# Shaping a nanobody interface against a DUF721 protein

The target was a DUF721 domain-containing protein from Bacteroidota, possibly a single domain of the full protein. Its binding site lay across helices, where hydrophobic side chains sat among charged and polar ones.

Target sequence: MGKGNEYTLKEAIEAMLHAYKLDGKLSEVKLIGTWEKVMGPAIQKYTRKIFIRNRVLYVELASAVLREELSYGKSKIVQSLNEECGGQIIDDIVLT

Starting nanobody sequence: EVQLVESGGGLVQAGGSLRLSCVASGISANLFYVAWYRQPPGNERDWVATIVNGLPLYADSVKGRFTVSRDNAKNTLYLQMNSLEPEDTATYYCWDVFKKIWGQGTLVTVSS

The two are predicted to dock like this:
């Protein structure tokens, strides 16, 4: 009884850290998967590549003009994506 | 807190034109990223056109016939629809992408 509970402090911390990292990866996949829903088919049409690294969403867009126009709304894009996923998944977006 | 209200719908003959308006009211009525959608009778909503900070983007089915524009001073998004066809019959909605709000819709009927 007590030994099982005691040995688990180190192991419980490691399990929580593992679960946290897994939850983080699942959240990233979820956020990327909602890109079209949040941004709409117009933007999806011009999206070439999308991934997250170090809490930054990288989006490659096929139109330089669209990239420039969207850049004026970066904070709103980040906010909308995080809200759709129910958490603070990303801190910034880079449009390439 | 922000509301979108569409207007300008009605009955028009094929080949005709209509101009729809979507007026934003409320605290933050900035029309930065806004779109027109339409829902034909008995069908799902389809994307029509989008404006991103002044850059217009169009669905292939309306390109060359429809023009989206905005007037920031009036917090209004416009959809100029030319060369209308019976297939354009639908309820037209505006959608603010970031605020995640729809307007109530305006019905466009195109008769042959």

Every structure and effect on binding was computed, not measured, and reflects a prediction model's judgment of the interface. Residues are numbered sequentially along each chain, rather than by an antibody convention. Each step mutated the parent, meaning the best nanobody so far.

## The CDR2 contacts and the edge of CDR1

The first step changed leucine 57 to isoleucine in CDR2, the second of the nanobody's three binding loops. The leucine had rested against target Ala42 and Tyr46. As a result of the mutation, predicted affinity rose, and the variant became the parent. Ile57 kept both contacts and added target Leu66. The backbone of binder Tyr58 gained a hydrogen bond to target Lys45, while binder Phe98 lost target Met39. Branching nearer the backbone probably suited this hydrophobic patch.

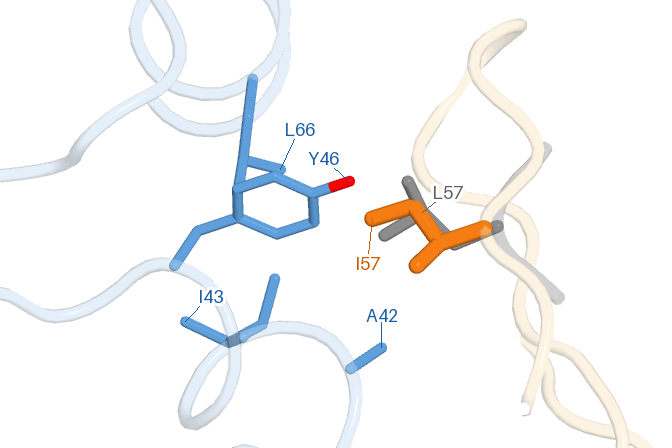
Leucine 57 (gray) to isoleucine (orange), with target Ala42, Ile43, Tyr46 and Leu66 in blue. Throughout, dashed lines are the polar contacts of just the one model drawn; the text counts only contacts that most of the models share.

The next step changed leucine 55 to isoleucine, at a CDR2 position touching target Val65 and Leu66. In this variant, the binder's modelled hold was weaker, and the parent stayed. Ile55 kept Val65 but traded Leu66 for target Glu69, which binder Val52 no longer touched. Here the same swap apparently cost useful hydrophobic packing.

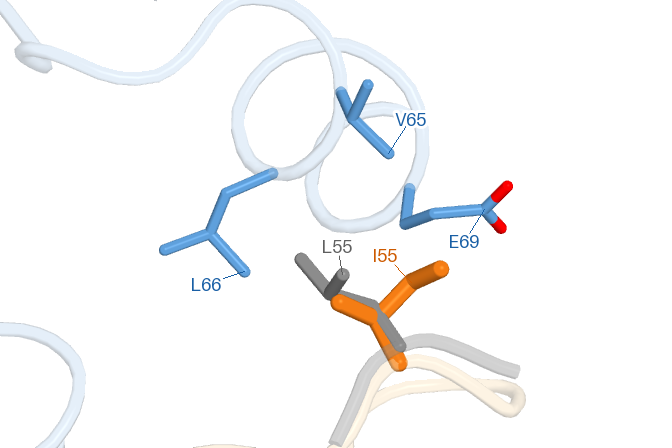
Leucine 55 to isoleucine, with target Val65, Leu66 and Glu69.

In CDR1, asparagine 30 to aspartate altered a residue with no steady target contact. Following this mutation, the binder was predicted to bind about as tightly as the parent, which was retained. Asp30 made no steady contact either, so its charge probably lay too far away to matter.

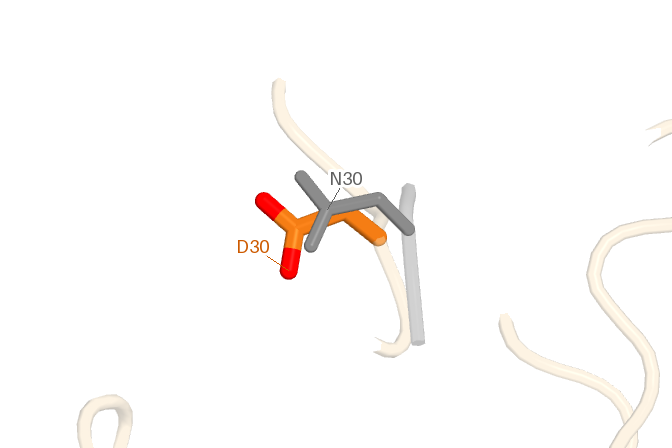
Asparagine 30 to aspartate, with no target residue near enough to draw.

## CDR3 and the central helical surface

Three CDR3 mutations came together: valine 97 to isoleucine, phenylalanine 98 to leucine and lysine 100 to tyrosine. Val97 had grazed target Val38 and Met39, Phe98 had lain against target Lys76 and Ile77, and Lys100 had brushed target Ser80, Glu83 and Glu84. As a result, computed affinity fell, and the set was dropped.

Ile97 settled against target Val38 and Met39, and Leu98 added packing and a backbone hydrogen bond with target Ser80. Tyr100 touched target Val38 and hydrogen-bonded to Ser80 and Glu84, while binder Ile57 lost target Leu66. These mostly richer contacts did not explain the decline.

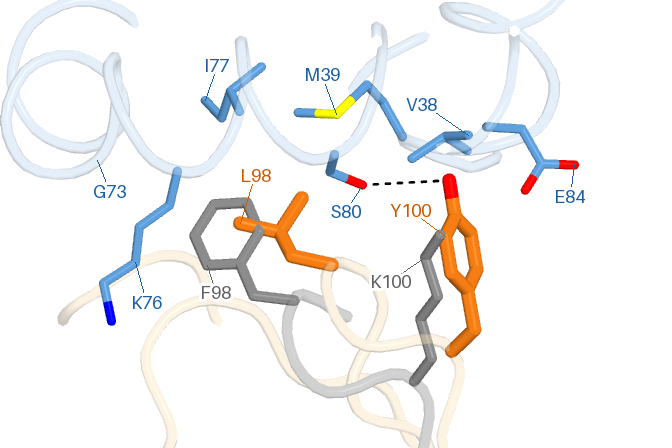
Phenylalanine 98 to leucine and lysine 100 to tyrosine, with target Val38, Lys76, Ile77, Ser80 and Glu84.

Phenylalanine 98 to tyrosine added a hydroxyl to the ring lying against target Lys76 and Ile77. In this variant, the predicted hold was far weaker, and the parent stayed. Tyr98 kept only Lys76, and binder Phe32 lost target Tyr72 and Gly73. The longer, more polar side chain may have fitted poorly and displaced CDR1 as well.

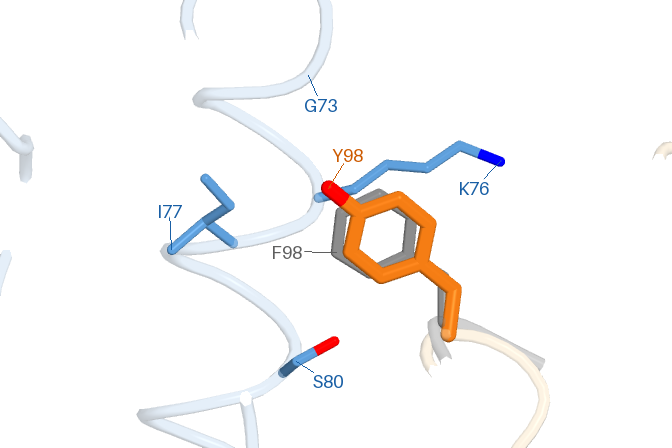
Phenylalanine 98 to tyrosine, with target Gly73, Lys76, Ile77 and Ser80.

The next step combined tyrosine 33 to glutamate, leucine 55 to glutamine and isoleucine 57 to threonine. Tyr33, in CDR1, had touched target Met39 and Ile43 and hydrogen-bonded to the Met39 backbone. Leu55 and Ile57 had together covered target Ala42, Tyr46, Val65 and Leu66. Following these mutations, the binder was expected to bind far less tightly, and they were discarded. The model could not place it on the target with confidence. Putting polar groups against a largely hydrophobic surface was the likely cause, though no single mutation could be blamed.

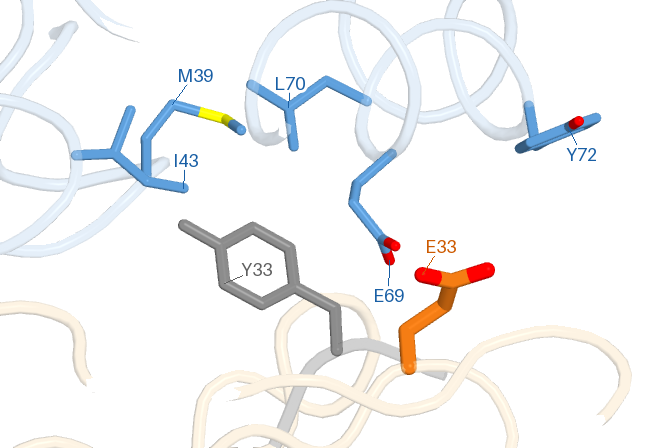
Tyrosine 33 to glutamate, with target Met39, Ile43, Glu69, Leu70 and Tyr72.

Phenylalanine 98 to tryptophan enlarged the ring beside target Lys76 and Ile77. As a result, predicted affinity dropped, and the parent was kept. Trp98 preserved both contacts, but binder Phe32 lost target Gly73, suggesting that the added bulk disturbed nearby packing.

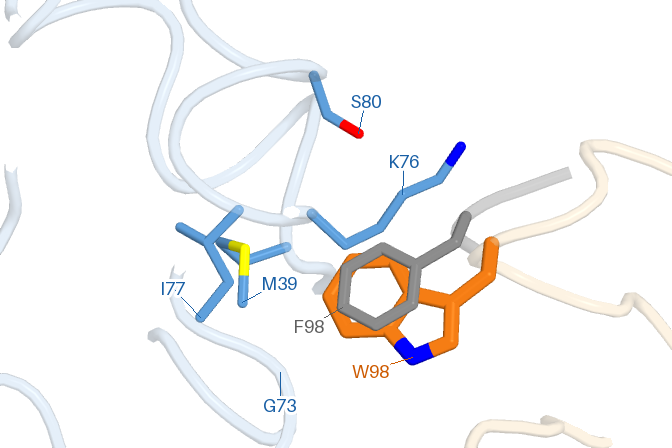
Phenylalanine 98 to tryptophan, with target Met39, Gly73, Lys76 and Ile77.

Valine 52 to threonine replaced a methyl with a hydroxyl where CDR2 met target Leu66, Glu69 and Leu70. In this variant, the computed hold was far weaker, so valine stayed. Thr52 hydrogen-bonded to target Glu69, as did the binder backbone at 53 and 54. However, Thr52 touched neither leucine, binder Asn53 lost its original bond to Glu69, and binder Ile57 lost Leu66. The new hydrogen bonds apparently could not repay the lost hydrophobic packing.

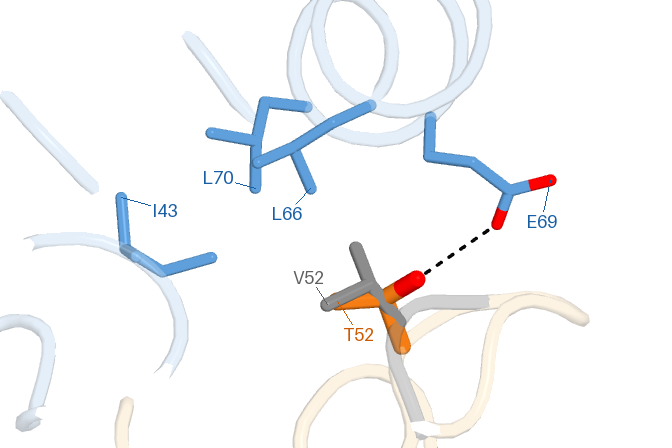
Valine 52 to threonine, with target Ile43, Leu66, Glu69 and Leu70.

Phenylalanine 98 to leucine was then made alone, again at the contact with target Lys76 and Ile77. Following this mutation, the binder was predicted to bind more tightly, and it became the parent. Leu98 kept both contacts, reached target Met39 and Ser80, and made a backbone hydrogen bond to Ser80. Binder Val97 gained target Met39, and binder Phe32 and Tyr33 gained target Leu70, though Tyr33 left target Ile43.

A smaller aliphatic side chain probably let the loops seat more closely than any of the rings had. The earlier CDR3 triple had therefore probably suffered from its mutations at 97 or 100, or from the combination.

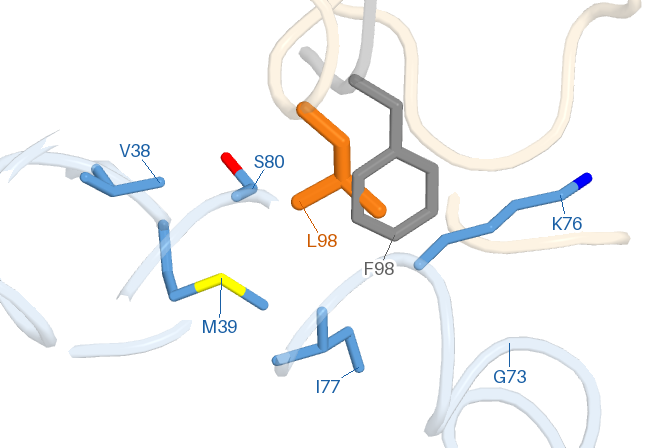
Phenylalanine 98 to leucine, with target Met39, Lys76, Ile77 and Ser80.

Leucine 55 to isoleucine, tyrosine 58 to tryptophan and leucine 98 to aspartate followed together. In CDR2, Leu55 had touched target Val65 and Leu66, and Tyr58 had skimmed target Lys45. Leu98 had sat among target Met39, Lys76, Ile77 and Ser80. As a result of these mutations, modelled affinity fell sharply, and none was kept. No reliable binding arrangement emerged. Burying a charge at 98 was a plausible cause, but Ile55 had already been unfavorable alone, and Trp58 was never tested separately.

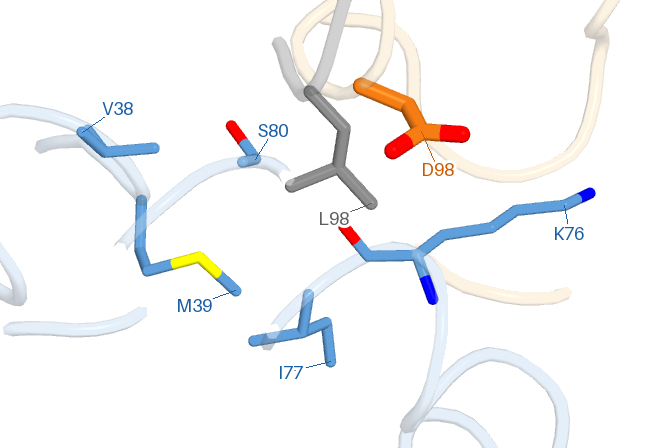
Leucine 98 to aspartate, laid onto the earlier design's pose, with target Met39, Lys76, Ile77 and Ser80.

## Where CDR1 and CDR2 meet

Valine 52 to isoleucine added a carbon against target Leu66, Glu69 and Leu70. In this variant, the predicted hold was essentially unchanged, and the parent stayed. Ile52 lost Leu66, and binder Ile57 lost target Tyr46. Meanwhile, binder Asn30 hydrogen-bonded to target Lys76, and binder Gly54 and Leu55 engaged target Glu69. Gains and losses seemed to cancel.

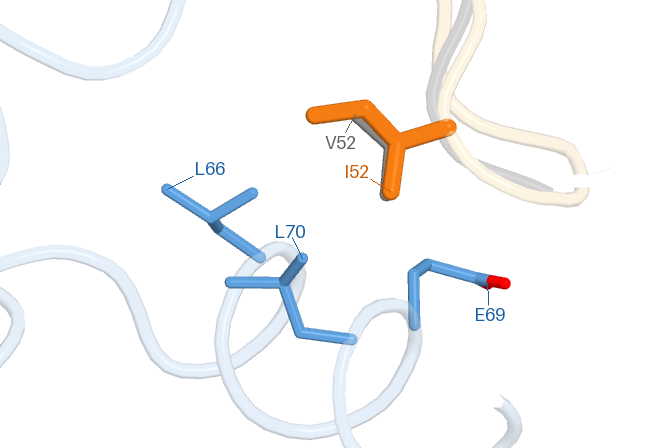
Valine 52 to isoleucine, with target Leu66, Glu69 and Leu70.

The next step joined tyrosine 33 to leucine and valine 34 to methionine in CDR1 with glycine 54 to arginine in CDR2. Tyr33 had touched target Met39 and Leu70 and bonded to the Met39 backbone. Val34 had no steady target contact, and Gly54 had only grazed target Glu69. Following these mutations, the binder was expected to bind more tightly, and all three passed into the new parent.

Leu33 exchanged the tyrosine's contacts for target Ile43, which binder Val52 also reached. Met34 and Arg54 engaged the target no more than their predecessors, and binder Lys100 lost a hydrogen bond to the target Ser80 backbone. Packing around Ile43 may have helped, but no mutation could be credited alone.

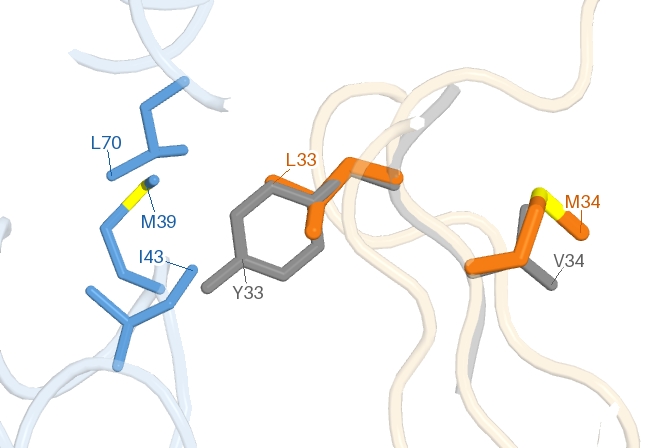
Tyrosine 33 to leucine and valine 34 to methionine, with target Met39, Ile43 and Leu70.

Phenylalanine 32 to tyrosine modified the CDR1 ring resting on target Leu70, Tyr72 and Gly73. As a result, computed affinity showed no clear gain or loss, and phenylalanine stayed. Tyr32 still lay against Tyr72 and Gly73 and hydrogen-bonded to the target backbone at Glu69, Leu70 and Gly73. Binder Lys100 regained its bond to the target Ser80 backbone. These bonds perhaps only offset the cost of removing water from the polar groups.

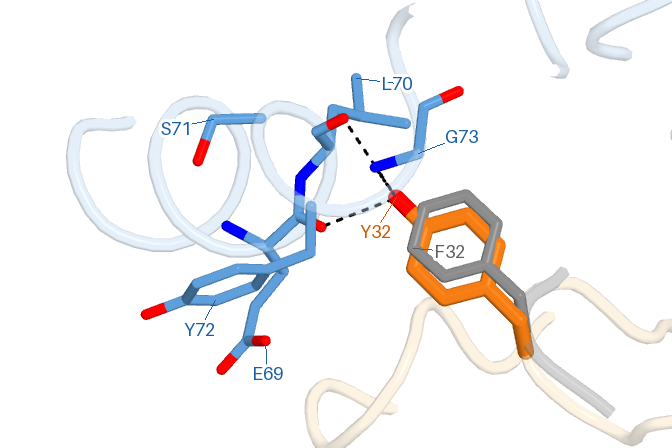
Phenylalanine 32 to tyrosine, with target Glu69, Leu70, Tyr72 and Gly73.

## Around the target's glutamates

Arginine 54 to valine removed a charged side chain that had scarcely met target Glu69. In this variant, the modelled hold was about the same, and arginine was retained. Val54 made equally little contact, suggesting that the parent did not depend on a charge here.

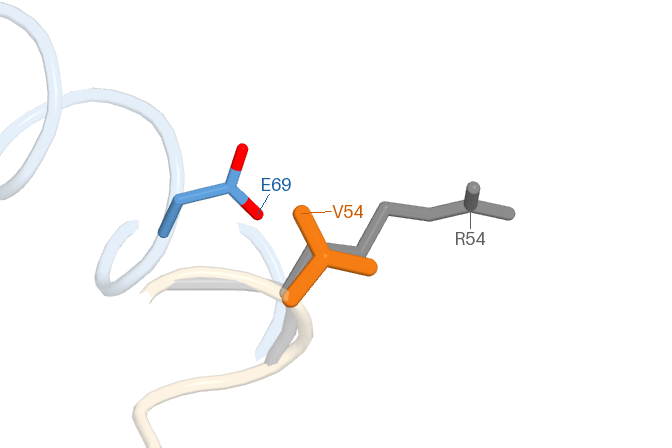
Arginine 54 to valine, with target Glu69.

Lysine 100 to leucine replaced a CDR3 residue that now hydrogen-bonded to target Ser80 and formed a salt bridge with target Glu84. Following this mutation, the binder was predicted to bind less tightly, so lysine stayed. Leu100 touched only target Val38, and binder Leu98 lost target Met39. A hydrophobic contact was apparently a poor substitute for the charge pair.

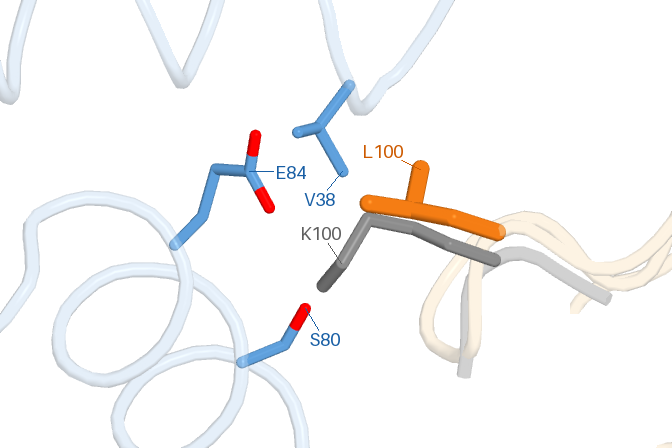
Lysine 100 to leucine, with target Val38, Ser80 and Glu84.

Valine 52 to isoleucine recurred in the newer parent, where the valine touched target Ile43, Leu66, Glu69 and Leu70. As a result, predicted affinity was neither appreciably gained nor lost, and valine remained. Ile52 made the same contacts, so the extra carbon seemed merely tolerated.

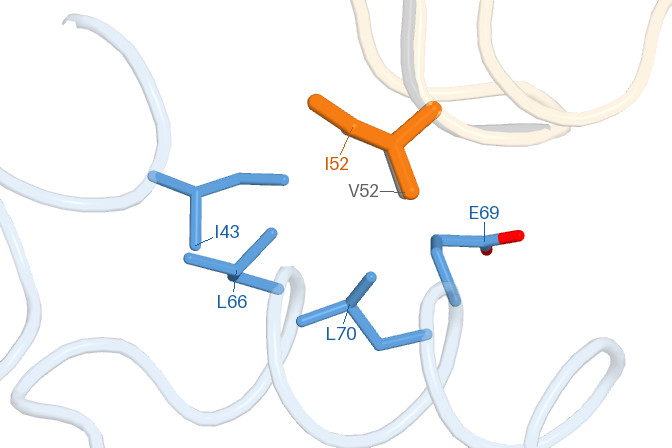
Valine 52 to isoleucine, with target Ile43, Leu66, Glu69 and Leu70.

## The whole interface

The best design carried leucine 57 to isoleucine, phenylalanine 98 to leucine, tyrosine 33 to leucine, valine 34 to methionine and glycine 54 to arginine. Its predicted binding was far better than that of the starting nanobody, and its interface was modelled with confidence.

Final nanobody sequence: EVQLVESGGGLVQAGGSLRLSCVASGISANLFLMAWYRQPPGNERDWVATIVNRLPIYADSVKGRFTVSRDNAKNTLYLQMNSLEPEDTATYYCWDVLKKIWGQGTLVTVSS

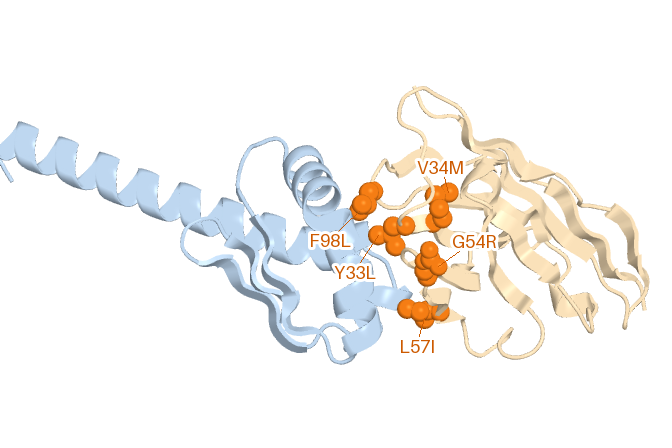
The final complex, with the target pale blue, the binder pale orange and side chains that differ from the start as orange spheres.

The predictions favored aliphatic side chains across the target's hydrophobic center. Binder position 52 suited valine or isoleucine against target Ile43, Leu66 and Leu70, and position 98 suited leucine against target Met39, Lys76 and Ile77. Branching mattered, with leucine preferred at binder position 55 and isoleucine at 57. Binder Leu33 also fitted, although it was tested only alongside other mutations.

Around this center, the favored design placed a ring at binder position 32 against target Tyr72 and Gly73, and paired binder Lys100 with target Glu84. Binder Trp47 and Thr50 against target Ala42, and binder Asn53 bonded to target Glu69, were never varied. Binder positions 30 and 54 tolerated the changes tried.

The predictions argued against aromatic rings at binder position 98, a polar side chain at 52, several polar replacements across the hydrophobic face, and loss of the lysine at 100. Extra hydrogen bonds did not by themselves ensure better predicted binding, particularly when they came at the expense of hydrophobic packing.